Interviewer: The target is a bacterial HigA-family antidote protein: MMKRKPTHPGEFVREDILEEFSLSRKQLAELLGVSEKTVSELADQRRGLSPDMALRIGRFTKTNPKTWMNLQITWDLWEASTKKSASIRKVRPFVEPDLVGQS

The starting binder is a nanobody, numbered sequentially along its chain: QVQLQESGGGLVQAGGSLRLSCAASGRIISDNPMGWFRQAPGTEREFVAAIYYEDESTYYADSVKGRFTISIDKAKNTVYLQMNSLKPEDTAVYYCAAMAFSLGSGRKGYWGQGTQVTVSS

Co-folded model of the target and the binder:
């Protein structure tokens, strides 16, 4: 499980799109064809990056939408692993390779 | 090295017209959305217009819609901003930019040096 806190996709939107190009959240929403609320919630990390937004941002920036989705997947795995680690650790591997080397 | 070169700025009376040009390498223009931005003294830089190479779709800030037209000459690797019905509020340094984006690289857009546009009343 990932232990380092990854960068939320919203941070890249805020820093590398909004701040870099001096765009307001309203202007970016118009450019992406989405609501201002959608952009604001993503930039403030109150909303995850959807596949629809990954496609829109990818087209806008000429970047691969899969790269954007990988950022979100990495964030989601980290968040789940830190918030539910006790219950997840109760799931035992079918073959317990670590128990072979431990006493 | 300089990759974007603006030209065409100057002094014009209100109601007049100017055309700004931005020369760039063909790879820069084909690989990135191209945009015009402006900054007046004491203000934040503001988005003006953008154009995409493949389909030439365009986007405009509300403050310039209907007055400004962004276009691209693919053969000359040049982006234009036609500014009509100019107002004193349009006075600013105008920047051409390639809106480059590279996740995780600390990457920045490519910006020109700027050209001054002054609209007298």

Where do they meet?

Designer: On a mostly helical site. The binder's F37, M99 and W111 gather around target F21, while its Y52 and Y59 rest against target F60 and L31. CDR3 reaches target F12 and W68, and target E20 and K62 offer polar contacts. All structures and binding changes here are computed, not measured.

Interviewer: What does N32Q do in CDR1?

Designer: It comes out behind the start in the prediction. N32 only grazes target K62. Glutamine keeps the amide and adds a carbon, but the mutant has no reliable pose to show why that matters.

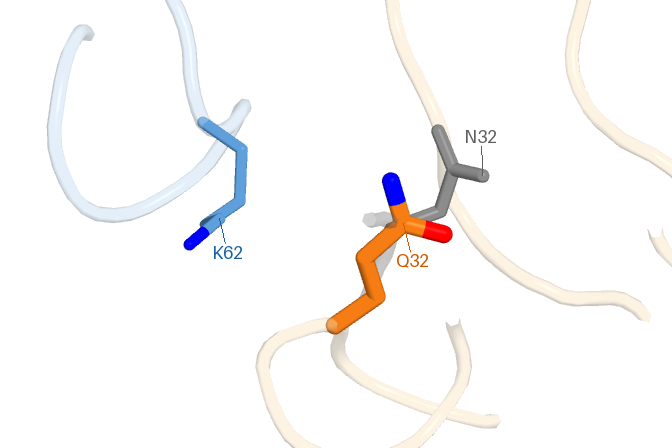
N32Q near target K62, with the old side chain gray, the new one orange and the target blue. These views use one predicted model apiece and draw its polar contacts as dashes; only those that persist from model to model count as bonds in the text.

Interviewer: And D31I/M99L?

Designer: The prediction puts it far behind. D31 skims target K62, and M99, in CDR3, lies against target F21. Branched leucine might fit there less easily than flexible methionine, but the pose is uncertain and either mutation could be responsible.

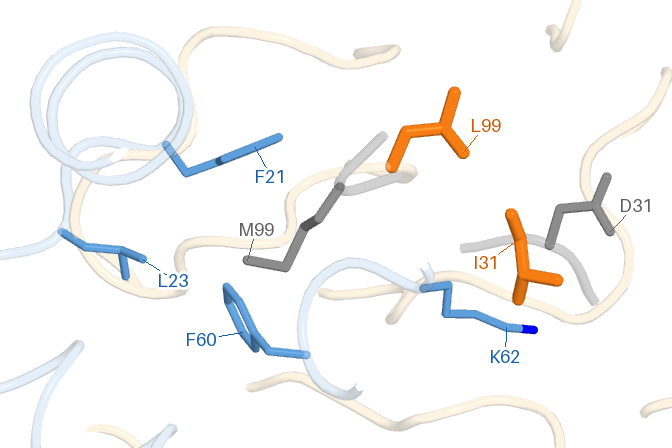
D31I/M99L with target F21, L23, F60 and K62.

Interviewer: What about M99Q/G104Y?

Designer: This also falls far behind in the prediction, without a dependable pose. Glutamine would bring a polar amide to target F21, while tyrosine adds bulk at a CDR3 glycine with no lasting target contact.

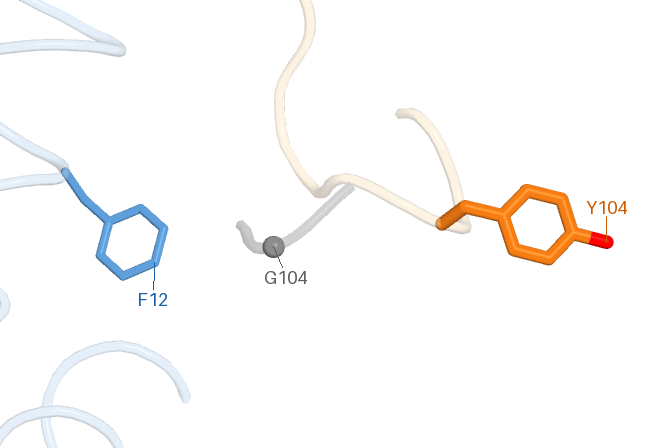
G104Y near target F12.

Interviewer: How does S30V/G109N fare?

Designer: Far behind, as predicted binding goes. Both original residues hydrogen-bond through their backbones, S30 to target K62 and G109 to target E20. New side chains could disturb those loop shapes, though no trustworthy pose confirms it.

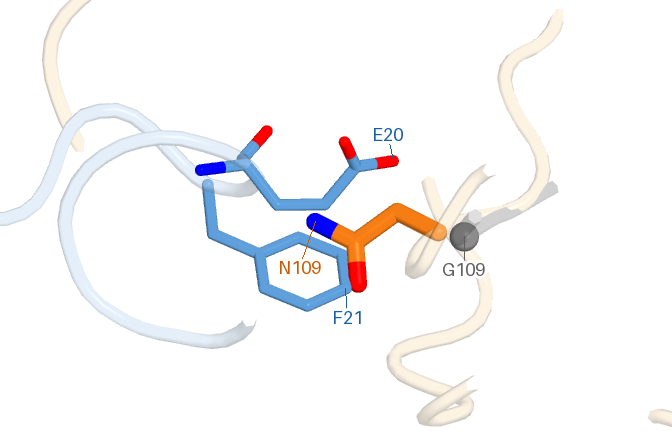
G109N beside target E20 and F21.

Interviewer: And M99L/G109S?

Designer: It comes out behind in the prediction. Both the packing against target F21 and the backbone bond to target E20 are at stake. Even serine restricts a backbone more than glycine, but the new contacts are unresolved.

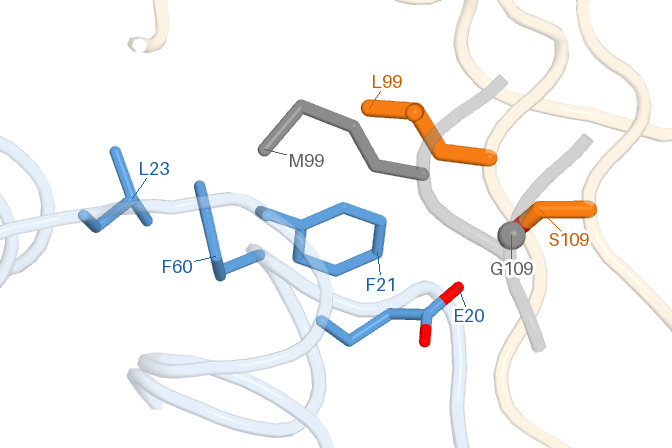
M99L/G109S with target E20, F21, L23 and F60.

Interviewer: What happens with M99R/L103I?

Designer: Its predicted binding lands far behind, with no settled pose. Arginine would put a charge beside target F21. L103 nestles among target F12, T67, W68 and L71, where isoleucine's earlier branch may fit differently.

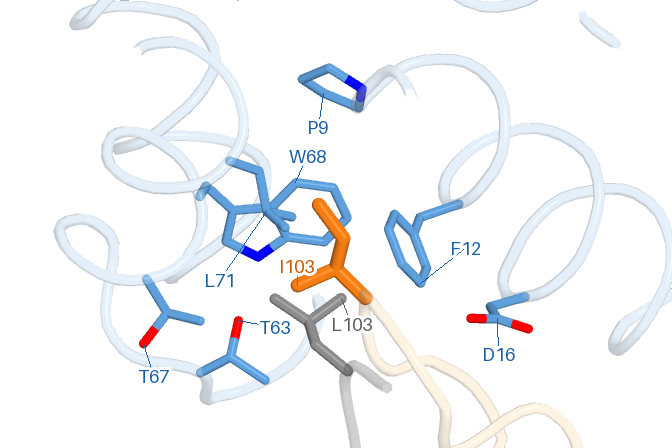
L103I among target F12, T67, W68 and L71.

Interviewer: What does D31I do alone?

Designer: It comes out far behind in the prediction, so it could account for the D31I/M99L result. The faint contact between D31 and target K62 doesn't explain so large a loss, and the mutant cannot be placed reliably.

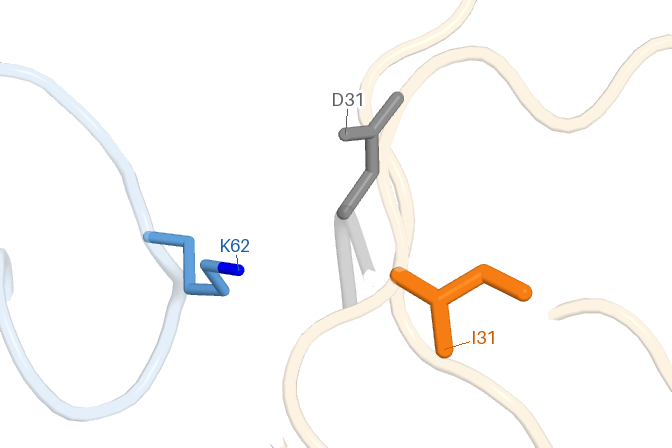
D31I near target K62.

Interviewer: And Y59H/M99K?

Designer: The prediction leaves this pair far behind, its pose unclear. Histidine in CDR2 offers target L31 a smaller, more polar ring, and lysine brings charge toward target F21. Both plausibly erode hydrophobic packing.

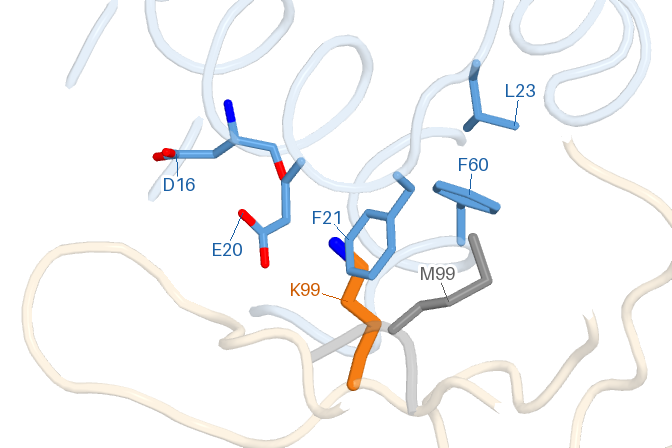
M99K with target D16, E20, F21, L23 and F60.

Interviewer: How about P33L?

Designer: It is predicted to come out behind, so the start remains the current lead. P33 leans on target K62, and its ring may hold CDR1 in shape. Leucine lacks that restraint, though its placement is uncertain.

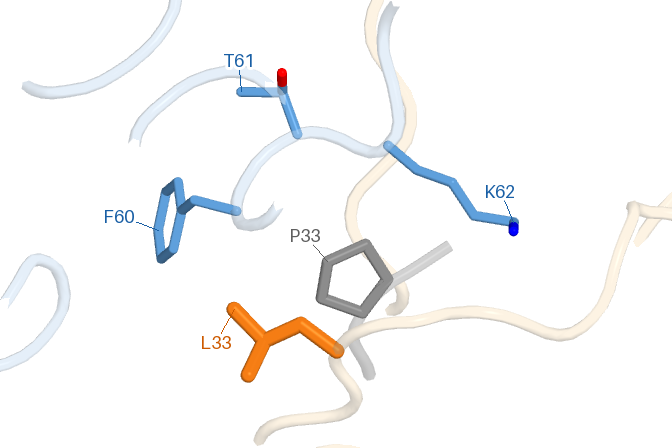
P33L beside target F60, T61 and K62.

Interviewer: And D31Y/D55E?

Designer: Far behind in the prediction, with no convincing pose. D55 has no stable target contact, and glutamate preserves its charge. Given D31I, I suspect the tyrosine near target K62, but the pair doesn't isolate it.

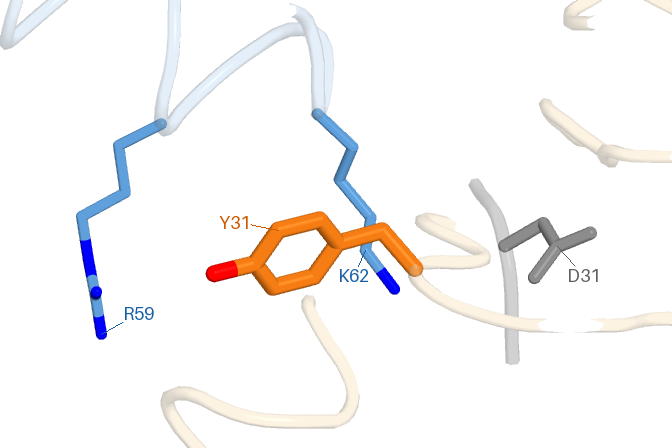
D31Y near target R59 and K62.

Interviewer: What does Y52F/A98V do?

Designer: It comes out ahead in the prediction and becomes the current lead. Y52 contacts target F60, whereas F52 reaches both F60 and L31, so shedding the hydroxyl may suit this hydrophobic patch. V98, like the alanine, only brushes target F21. Either mutation could contribute.

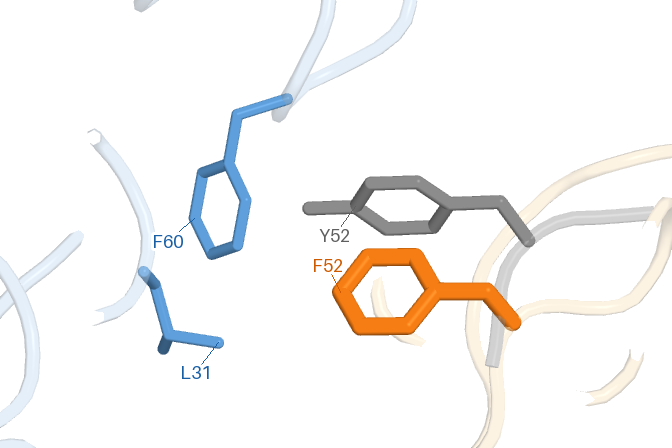
Y52F with target L31 and F60.

Interviewer: On that lead, what about Y59M/F101L?

Designer: Predicted binding drops far behind, and no clear pose emerges. In the lead, Y59 lies along target Q27, E30 and L31 and hydrogen-bonds to E30, a bond methionine cannot donate. F101 spans target D16, I17, T61, T63 and W68, which leucine may cover differently.

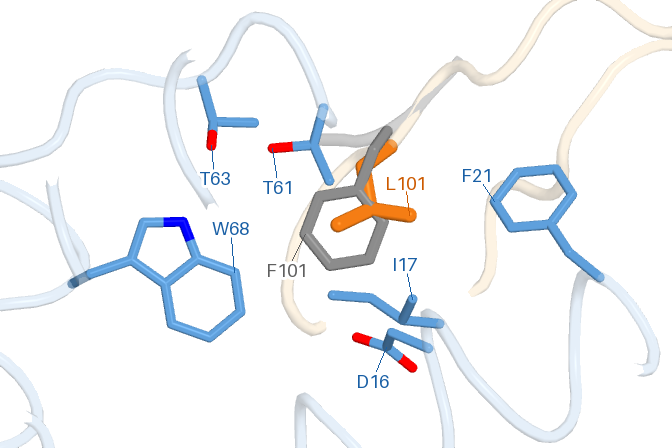
F101L among target D16, I17, T61, T63 and W68.

Interviewer: And D31K/L103M?

Designer: This mutant moves ahead in the prediction, and both mutations are kept. K31 still just skims target K62, while M103 retains target T67, W68 and L71 but loses F12. Those contacts don't explain the gain. Since aspartate and lysine are both accommodated, position 31 may favor polarity over any particular charge.

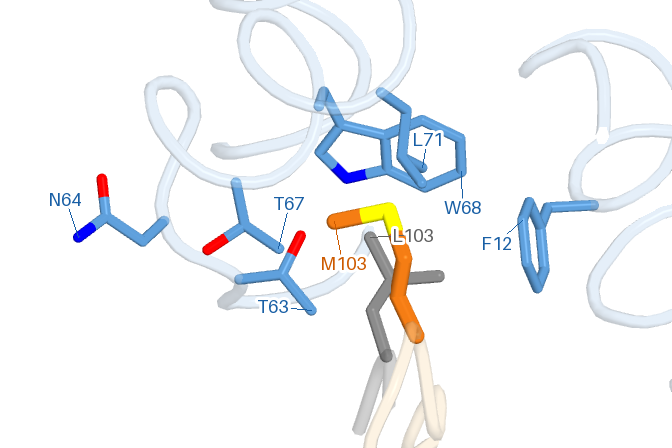
L103M among target F12, T67, W68 and L71.

Interviewer: How does F52H/Y59V compare?

Designer: It sits far behind the current lead in the prediction. Histidine would add polarity against target L31 and F60, and valine lacks tyrosine's reach and its hydroxyl for target E30. Without a credible pose, both explanations remain inferences.

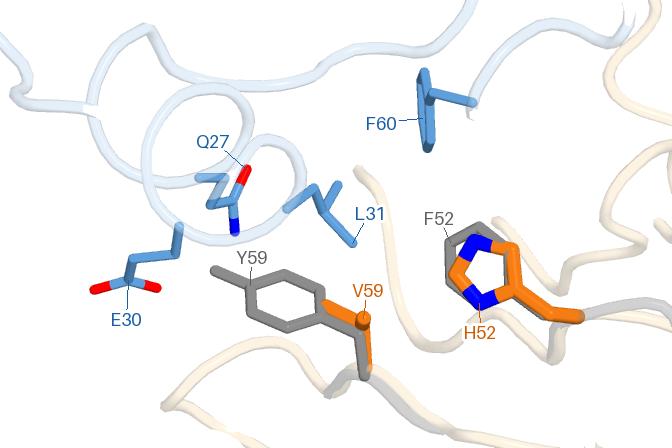
F52H/Y59V with target Q27, E30, L31 and F60.

Interviewer: What about F101H/G104S?

Designer: That comes out behind in the prediction. H101 touches and hydrogen-bonds to target D16 but gives up target I17, T61 and T63, while S104 loses glycine's glancing contact with target F12. Binder E54 gains a salt bridge to target K62 and binder K108 meets target D16, apparently without making up the difference.

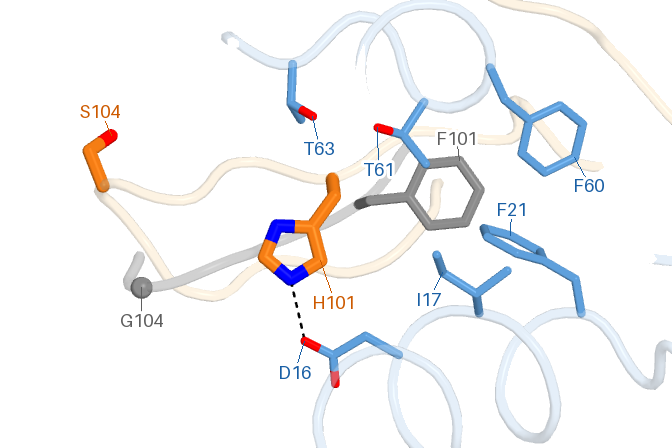
F101H/G104S with target D16, I17, T61 and T63.

Interviewer: And N32W/F101E?

Designer: The prediction has it far behind, with no reliable placement. Tryptophan may crowd a position that only grazes target T61 and K62. Glutamate would replace the F101 ring with a negative charge beside target D16, inviting repulsion.

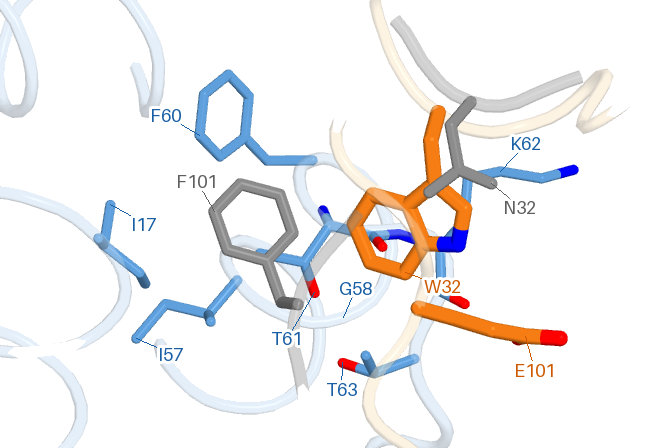
N32W/F101E with target I17, T61, K62 and T63.

Interviewer: What does F101P do?

Designer: It comes out ahead in the prediction and joins the current lead. Proline keeps only target D16 and T61, and binder M103 lets go of target T67 and L71. However, binder S102 gains backbone and side-chain hydrogen bonds to target E20, and binder E54 forms its salt bridge with target K62. Proline may set CDR3 in a shape that trades packing for polar bonds.

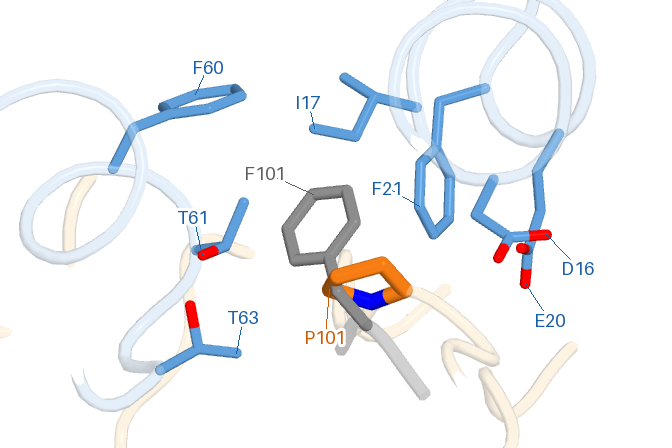
F101P with target D16, I17, E20, T61 and T63.

Interviewer: And I28T?

Designer: It comes out about level in the prediction, so the lead keeps I28. Neither side chain holds a contact with the target, which fits the lack of change.

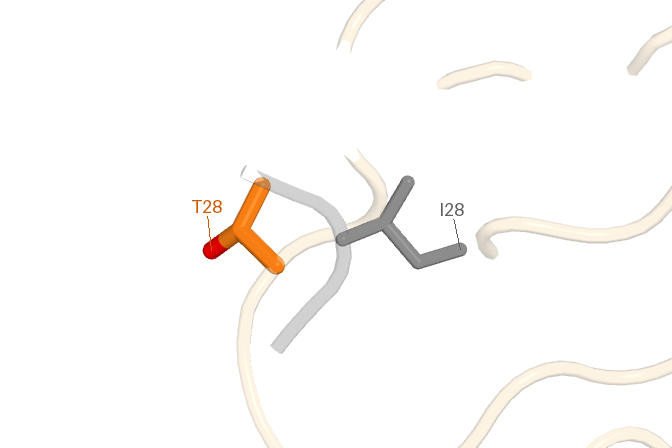
I28T, with no target residue close enough to draw.

Interviewer: How about Y59R/M99L?

Designer: It ends up far behind in the prediction, its pose unresolved. Arginine might seem a partner for target E30, but it removes the ring lying along target Q27, E30 and L31. Leucine also changes the side chain facing target F21, so the cause is ambiguous.

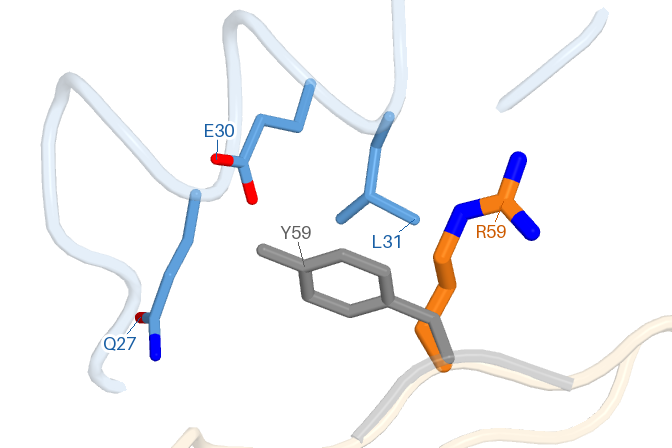
Y59R beside target Q27, E30 and L31.

Interviewer: Which design is best overall?

Designer: D31K/Y52F/A98V/F101P/L103M, which comes out far ahead of the start in the prediction, with moderate confidence in its modelled interface. Its sequence is: QVQLQESGGGLVQAGGSLRLSCAASGRIISKNPMGWFRQAPGTEREFVAAIFYEDESTYYADSVKGRFTISIDKAKNTVYLQMNSLKPEDTAVYYCAVMAPSMGSGRKGYWGQGTQVTVSS

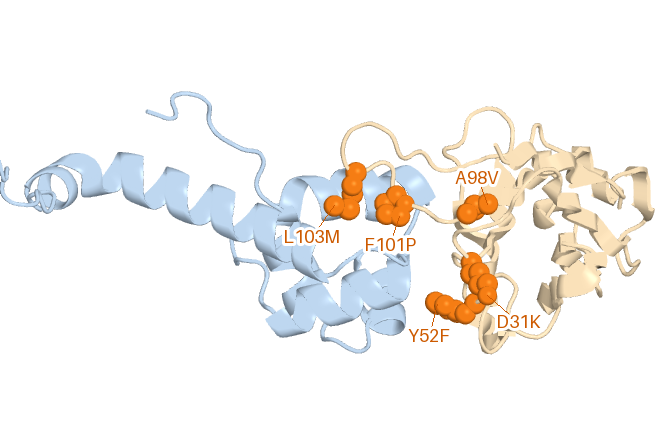
The final complex, with the target pale blue, the binder pale orange and side chains that differ from the start as orange spheres.

Interviewer: What does this target want from a binder?

Designer: The predictions favor hydrophobic packing bordered by hydrogen bonds. Binder F37, M99 and W111 cover target F21, and binder F52 gives target L31 and F60 a nonpolar ring. Tyrosine at binder position 59 supplies both packing and a hydroxyl for target E30. In CDR3, they favor proline at 101, with S102 bonding to target E20 and a flexible, hydrophobic M103 against target F12 and W68. Binder E54 provides an acid for target K62.

They disfavor isoleucine, and possibly tyrosine, at binder position 31, glutamine at 32 and leucine at 33, so even lightly engaged CDR1 residues deserve care. Every mutant replacing binder Y59, M99 or G109 also comes out behind in the prediction. Each carries a second mutation, so keeping those three is a cautious reading, with their individual effects unresolved.